# Reading a nanobody interface with a MazG-like protein

The target is a MazG-like family protein from Halobacteroidaceae: MKGYNSKNQKNNITKNLKVIEWLKSELLNSVSHLFKVMLQDSQSKIIDALANLLISTYLLAQRLGISPDKLERKVRDNLQENIDQGHEIEEEYGDLSLLLKHIIKRN

The starting nanobody: QVQLVESGGGLVQAGGSLRLSCAVSGRTSSTRAMGWFRQAPGKEREFVAGIRWRSGRTYVADSAKGRFTISRDNAKNSVYLQMDSLKPEDTALYYCAANVEFFRANIRKPEGYDYWGQGTQVTVSS

Structure prediction before any mutation:
């Protein structure tokens, strides 16, 4: 029955949209939390906050239909292109190259 | 939120010089790079020169190397294209472009830019 199937699809879509809105809020909260713990000058709290920000980013991506593999491939591509174009952080510190090397090595 | 206004175009004899200016207004603190592109009738828009705003590093297309110089004036929020030894094939509509994204892809491609001016005509007679 078309109406019954459409109702179940709409309920699943609505539930997913609510989770996406929740994760958007949690992503903002994790950025805010990171900035607060940076004022405390505790490296362990900063590492914890950065890790949670990364987790929130991957969870939001998954709810948007973006697999971790697809997201990480895009990160690698963007890093390479910014290195090639002479991004200021790369020219000053080499940080994009360091990150790209790390990501490639762990695969 | 960035506005770009080009000026300095005109008619010039082959071998002459022109200086194009691009005034940048609006949220200028977000600008990461500026570029000059040109488009002749019936051709696609092509890269001419680019400059990274913070470092001042410049990029010039092979067809313009040694003849065109891009520069910036941070105090005036302006970018300039000094064009020397002009040739008839330099005749085109010249566009100023701005990139405001922190991780910008290709500075030499139009897709690397978020904002564009209206263009200023450069015509080089033989």
């Amino acid at each position: 029955m078309k109406g019954y199937n459409s109702k179940n699809q709409k309920n699943n879509i609505t539930k997913n949209l609510k989770v996406i809105e929740w994760l958007k809020s949690e992503l903002l909260n994790s950025v805010s939390h990171l900035f607060k713990v940076m004022l405390q000058d505790s490296q362990s709290k900063i590492i914890d906050a950065l890790a949670n920000l990364l987790i929130s980013t991957y969870l939001l991506a998954q709810r948007l239909g973006i697999s971790p593999d697809k997201l990480e491939r895009k990160v690698r591509d963007n890093l390479q292109e910014n290195i090639d174009q002479g991004h200021e952080i790369e020219e000053e510190y080499g940080d994009l190259s360091l990150l790209l090397k790390h990501i490639i090595k762990r695969n | 939120q960035v506005q770009l206004v080009e000026s300095g175009g005109g008619l010039v004899q082959a071998g002459g010089s022109l200086r194009l200016s691009c005034a940048v207004s609006g949220r200028t603190s977000s600008t990461r790079a500026m570029g000059w592109f040109r488009q002749a009738p019936g051709k696609e828009r092509e890269f001419v020169a680019g400059i990274r705003w913070r470092s001042g590093r410049t990029y010039v297309a092979d067809s313009a190397k040694g003849r065109f110089t891009i520069s910036r004036d941070n105090a005036k929020n302006s970018v300039y294209l000094q064009m020397d030894s002009l040739k008839p094939e330099d005749t085109a509509l010249y566009y100023c472009a701005a990139n405001v994204e922190f991780f910008r892809a290709n500075i030499r491609k139009p897709e690397g830019y978020d904002y564009w001016g209206q263009g200023t005509q450069v015509t080089v007679s033989s």

Numbering runs sequentially along each chain. Below, residues 81 to 96 are the target's and all others are the nanobody's.

The site is a glutamate-rich helical patch interrupted by a loop at G86 and H87. In CDR2, R52 and R57 form salt bridges with E88 and E91, while R54 lies against E88. In CDR3, F102 and F103 lean on H87, and A105 touches E81.

All structures and binding changes here come from computation, not experiment. Each mutant is compared with the template, the best design so far.

## Mutant 1

What follows from Y to Q at position 59 and F to M at position 102?

Prediction: Affinity decreases sharply. In the template, Y59 hydrogen-bonds to Q85's backbone and F102 rests on H87. The flexible replacements may imitate these rings poorly, though no reliable pose emerges.

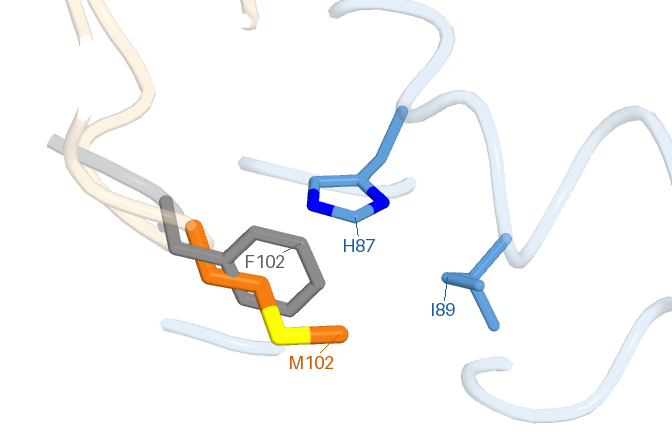
F to M at position 102 near H87 and I89, with the old side chain gray, the new orange and target residues blue. Each close-up shows one of several predicted models, with close polar atoms joined by dashes; some don't hold up in repeat predictions, and the text doesn't count them.

## Mutant 2

How do F to P at position 102 and A to R at position 105 fare?

Prediction: They are expected to reduce affinity greatly. The pose is uncertain, but proline lacks a backbone NH, possibly disrupting position 102's hydrogen bond to H87. Arginine also adds considerable bulk beside E81.

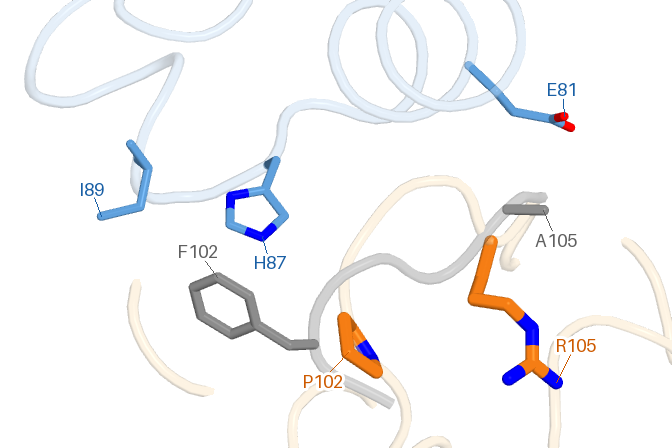
F to P at position 102 and A to R at position 105, overlaid on the template's pose near E81, H87 and I89.

## Mutant 3

What about R to K at position 54 with F to I at position 102?

Prediction: Affinity falls steeply, with no dependable pose. Lysine preserves the charge near E88 and isoleucine the hydrophobicity near H87, so shape may matter too.

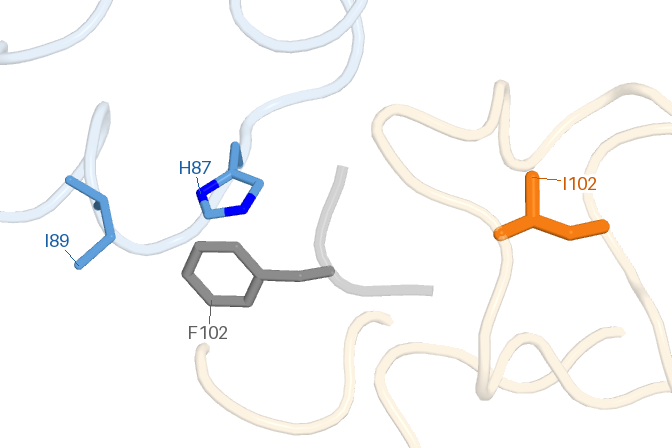
F to I at position 102, overlaid on the template's pose near H87 and I89.

## Mutant 4

What comes of R to Q at position 57 and Y to T at position 59?

Prediction: Affinity decreases. Neutral glutamine cannot keep the E91 salt bridge, and threonine may not reach Q85, but the mutant cannot be placed reliably.

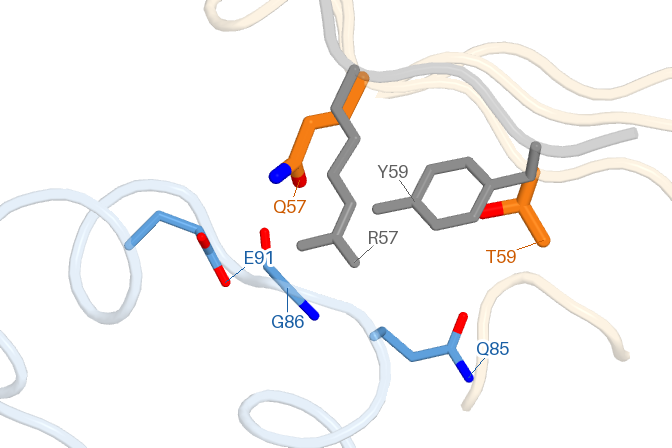
R to Q at position 57 and Y to T at position 59, near Q85, G86 and E91.

## Mutant 5

How does R to N at position 52 combine with F to N at position 103?

Prediction: Affinity drops substantially, leaving the pose unresolved. R52 pairs with E88 and hydrogen-bonds to the backbones of Q85 and G86, while F103 covers N82 and H87. Short asparagines probably cannot fill these roles.

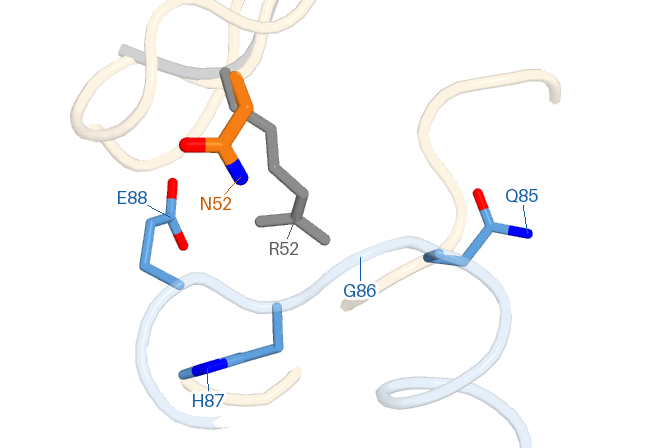
R to N at position 52, overlaid on the template's pose near Q85, G86, H87 and E88.

## Mutant 6

And R to L at position 52 with F to P at position 103?

Prediction: This pair is expected to reduce affinity. Leucine's side chain cannot make R52's polar contacts, and proline removes the ring beside H87. No trustworthy pose confirms either explanation.

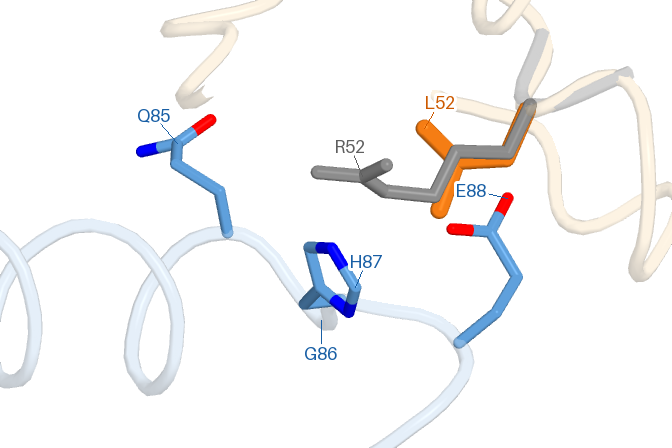
R to L at position 52, overlaid on the template's pose near Q85, G86, H87 and E88.

## Mutant 7

What happens with R to Q at position 32 and S to L at position 55?

Prediction: Affinity increases, and this mutant becomes the template. In CDR1, position 32 only grazes E88 before and after. Whereas S55 makes little contact, L55 lies against E88 and hydrogen-bonds to it through the backbone. Leucine covering glutamate's carbon stem may offset R52's lost E88 salt bridge and G86 packing, though neither mutation is tested alone.

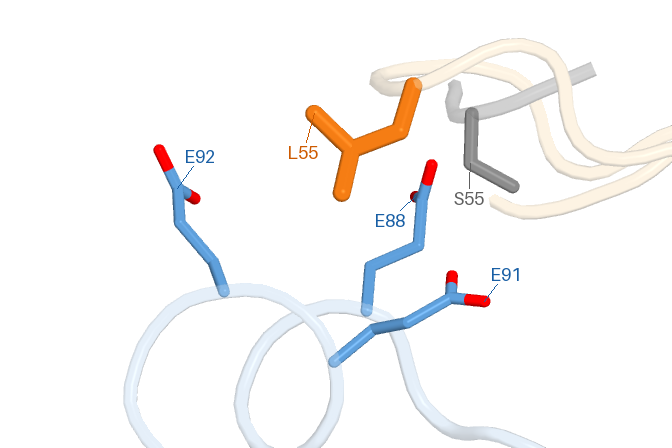
S to L at position 55, near E88, E91 and E92.

## Mutant 8

What is the effect of R to K at position 104 and G to N at position 112?

Prediction: The pair is expected to enhance affinity, and both mutations join the template. Their own contacts do not explain this: position 104 still just brushes N82, and position 112 makes no lasting contact. CDR3 may settle differently, since F103 and A105 gain backbone hydrogen bonds to N82. A105 also shifts from E81 to H87, which F103 releases.

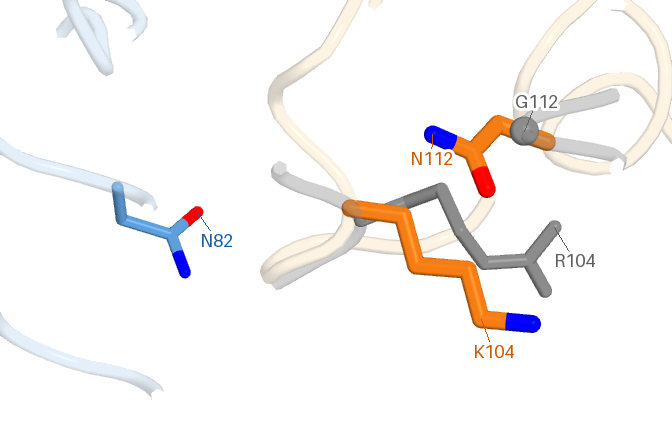
R to K at position 104 and G to N at position 112, with N82.

## Mutant 9

How do L to Y at position 55 and Y to F at position 59 compare?

Prediction: Affinity decreases. The template's L55 now touches both E88 and E92. Y55 hydrogen-bonds to E92 but loses the backbone bond to E88, while position 59 stays marginal. R54 loses its own E88 backbone bond and E92 salt bridge, perhaps outweighing R52's restored E88 salt bridge.

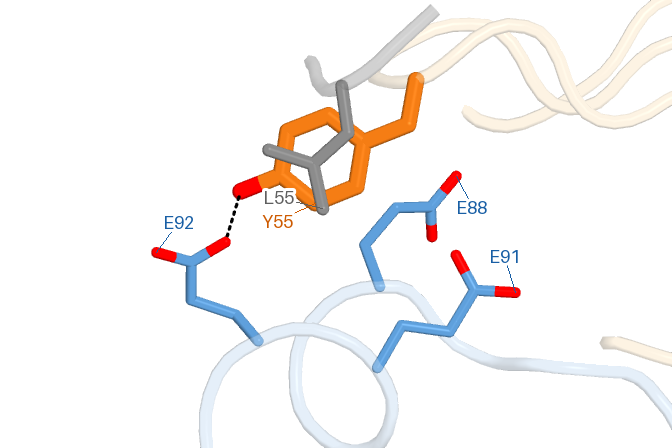
L to Y at position 55, near E88, E91 and E92.

## Mutant 10

What results from R to K at position 52 and R to Y at position 57?

Prediction: Affinity declines markedly. K52 bonds to G86's backbone instead of Q85's. Y57 trades the E91 salt bridge for packing and a hydrogen bond to E92, and R54's salt bridge disappears too. Neutral contacts may compensate poorly on this acidic surface.

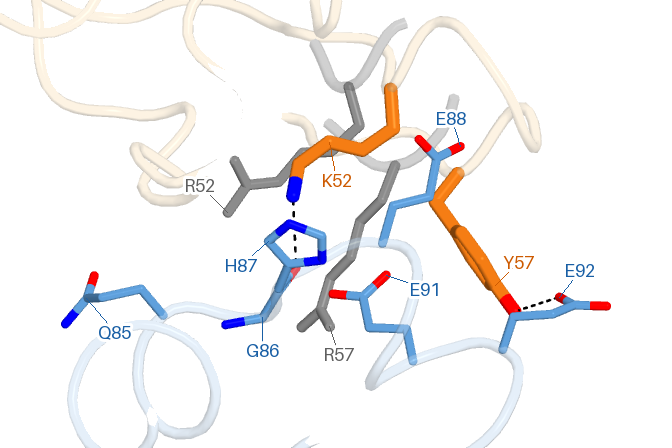
R to K at position 52 and R to Y at position 57, near Q85, G86, E88, E91 and E92.

## Mutant 11

What about R to L at position 54 and F to L at position 102?

Prediction: A large decrease in affinity is expected. The pose is unreliable, but leucines offer neither a charge for E92 nor a ring for H87.

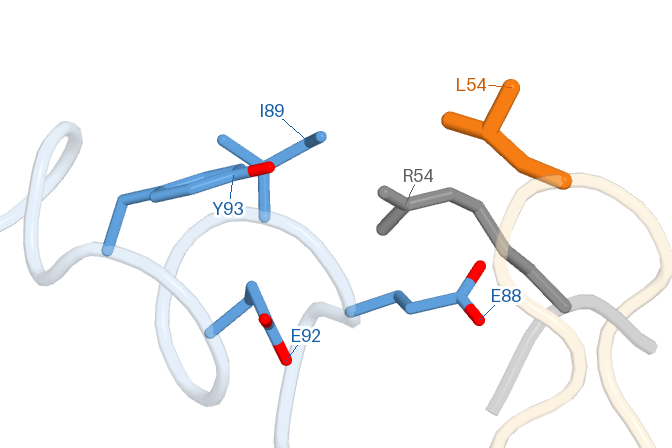
R to L at position 54, near E88, I89, E92 and Y93.

## Mutant 12

How does L to F at position 55 pair with F to V at position 103?

Prediction: Affinity decreases greatly, with no credible pose. Both positions stay hydrophobic, suggesting that their fit against E88, E92 and N82 depends on shape.

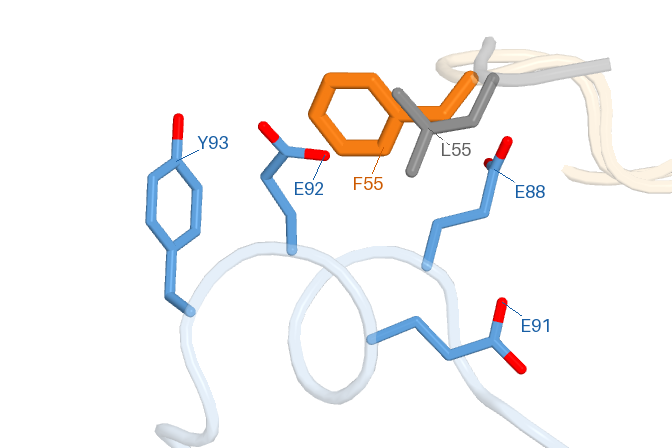
L to F at position 55, near E88, E91, E92 and Y93.

## Mutant 13

What follows from F to N at position 103 and A to S at position 105?

Prediction: These are expected to reduce affinity considerably. N103 hydrogen-bonds to H87, but both positions lose their packing and backbone bonds to N82. The CDR2 arginines also change partners, suggesting a shift across the interface.

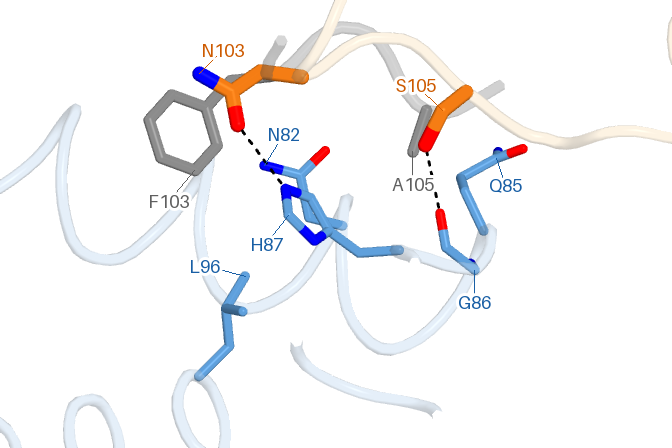
F to N at position 103 and A to S at position 105, near N82, G86 and H87.

## Mutant 14

How do L to R at position 55 and A to Q at position 105 fare?

Prediction: Affinity falls sharply. R55 keeps the backbone bond to E88 but loses leucine's packing and forms no salt bridge. Q105 bonds to H87 and E88's backbone while leaving N82, perhaps a costly exchange.

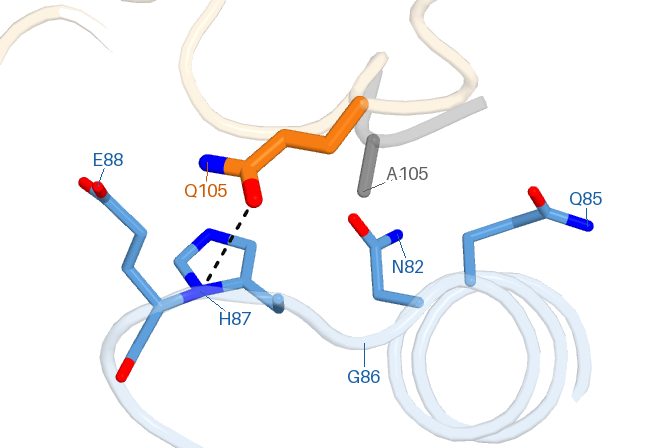
A to Q at position 105, near N82, H87 and E88.

## Mutant 15

What comes of L to V at position 55 and N to K at position 106?

Prediction: A steep drop in affinity is expected. V55 keeps its E88 contacts but touches E91 instead of E92. K106 leaves Q85 for a salt bridge with E81, possibly displacing A105, which loses its N82 bond and H87 packing.

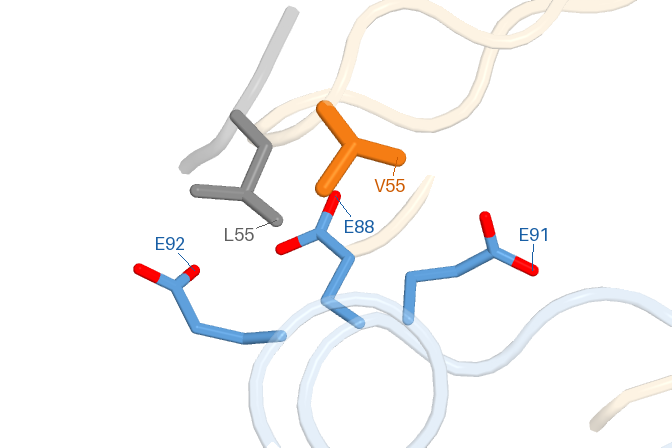
L to V at position 55, near E88, E91 and E92.

## Mutant 16

And L to W at position 55 with F to Y at position 103?

Prediction: Affinity decreases substantially. W55 preserves leucine's contacts, yet neighboring R54 loses its bonds to E88 and E92. Y103 keeps its backbone bond to N82 but no longer packs there. Added bulk may unsettle either loop.

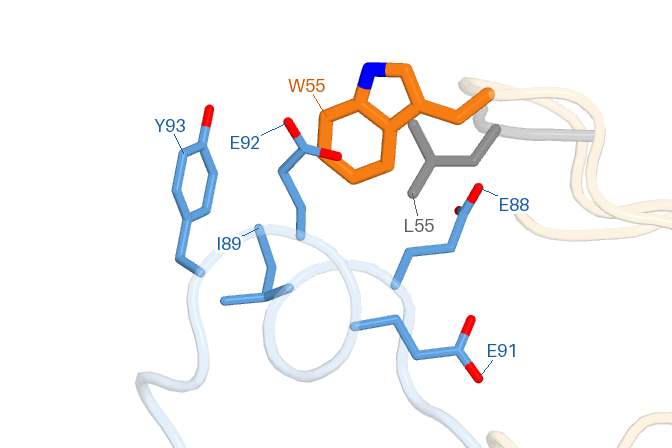
L to W at position 55, near E88, E91 and E92.

## Mutant 17

What happens with W to H at position 53 and F to Q at position 103?

Prediction: They are expected to reduce affinity strongly, and the pose is indeterminate. Glutamine removes the ring against N82. W53 scarcely meets E88 but could support CDR2's shape.

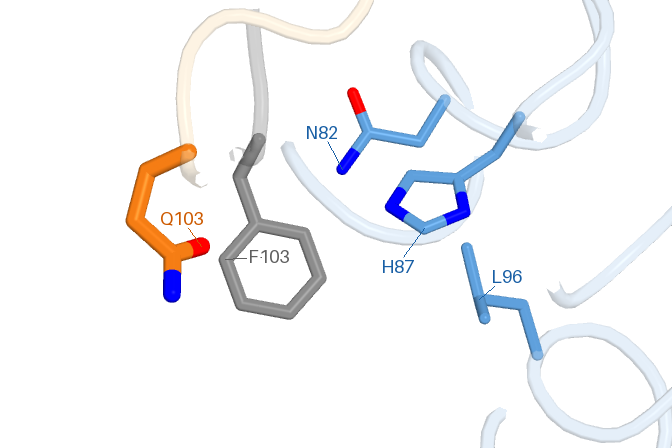
F to Q at position 103, near N82, H87 and L96.

## Mutant 18

How do Y to W at position 59 and F to Y at position 102 compare?

Prediction: Affinity declines steeply. The mutated residues explain little: W59 remains peripheral, and Y102 keeps the H87 contacts while adding I89. The cost may lie in the lost E88 backbone bonds of R54 and L55, and R54's broken E92 salt bridge.

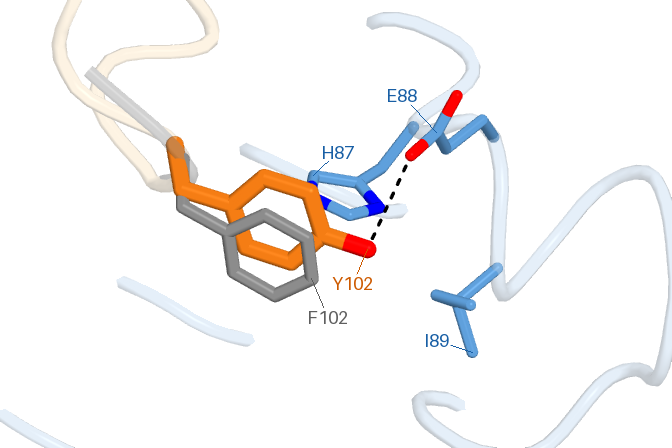
F to Y at position 102, near H87, E88 and I89.

## Mutant 19

What results from R to Y at position 54 and F to L at position 102?

Prediction: Affinity decreases greatly. Tyrosine cannot form the E92 salt bridge, and leucine lacks a flat face for H87, though no firm pose supports either explanation.

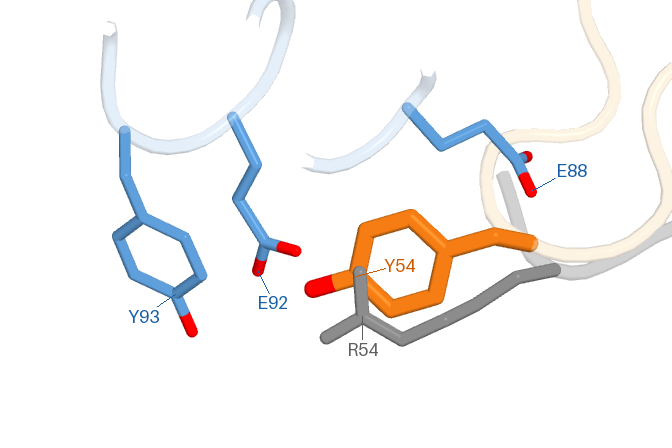
R to Y at position 54, overlaid on the template's pose near E88, E92 and Y93.

## What this target wants

The best design is mutant 8, carrying Q32, L55, K104 and N112: QVQLVESGGGLVQAGGSLRLSCAVSGRTSSTQAMGWFRQAPGKEREFVAGIRWRLGRTYVADSAKGRFTISRDNAKNSVYLQMDSLKPEDTALYYCAANVEFFKANIRKPENYDYWGQGTQVTVSS

Its predicted affinity is far higher than the starting nanobody's, with moderate confidence in the modelled interface.

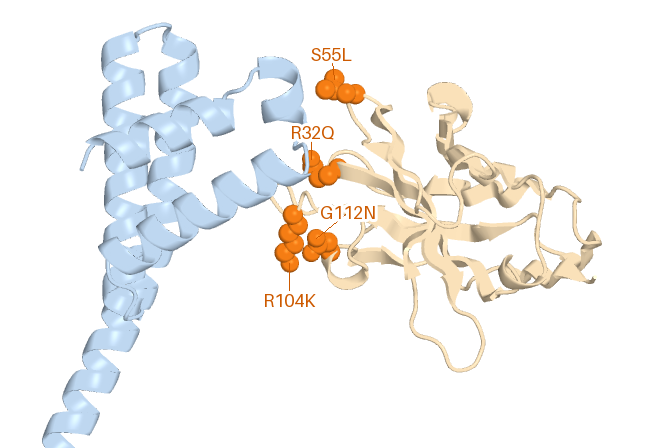
The final complex, with the target pale blue, the nanobody pale orange and mutated side chains as orange spheres.

Because mutations come in pairs, individual preferences remain inferences. In CDR2, the predictions favor long, positive arginines: R52 at Q85's backbone and E88, R54 at E92, and R57 at E91. Position 55 suits a mid-sized hydrophobic leucine lying across E88 and E92.

In CDR3, they favor phenylalanine at 102 against H87 and at 103 against N82, a small alanine at 105, and N106 beside Q85. Backbone hydrogen bonds to N82, H87 and E88 tie both loops to the target.

The predictions argue against replacing these arginines or phenylalanines, even conservatively, enlarging position 105, or putting a ring at 55. A new salt bridge or hydrogen bond offers no assurance when neighboring contacts are lost.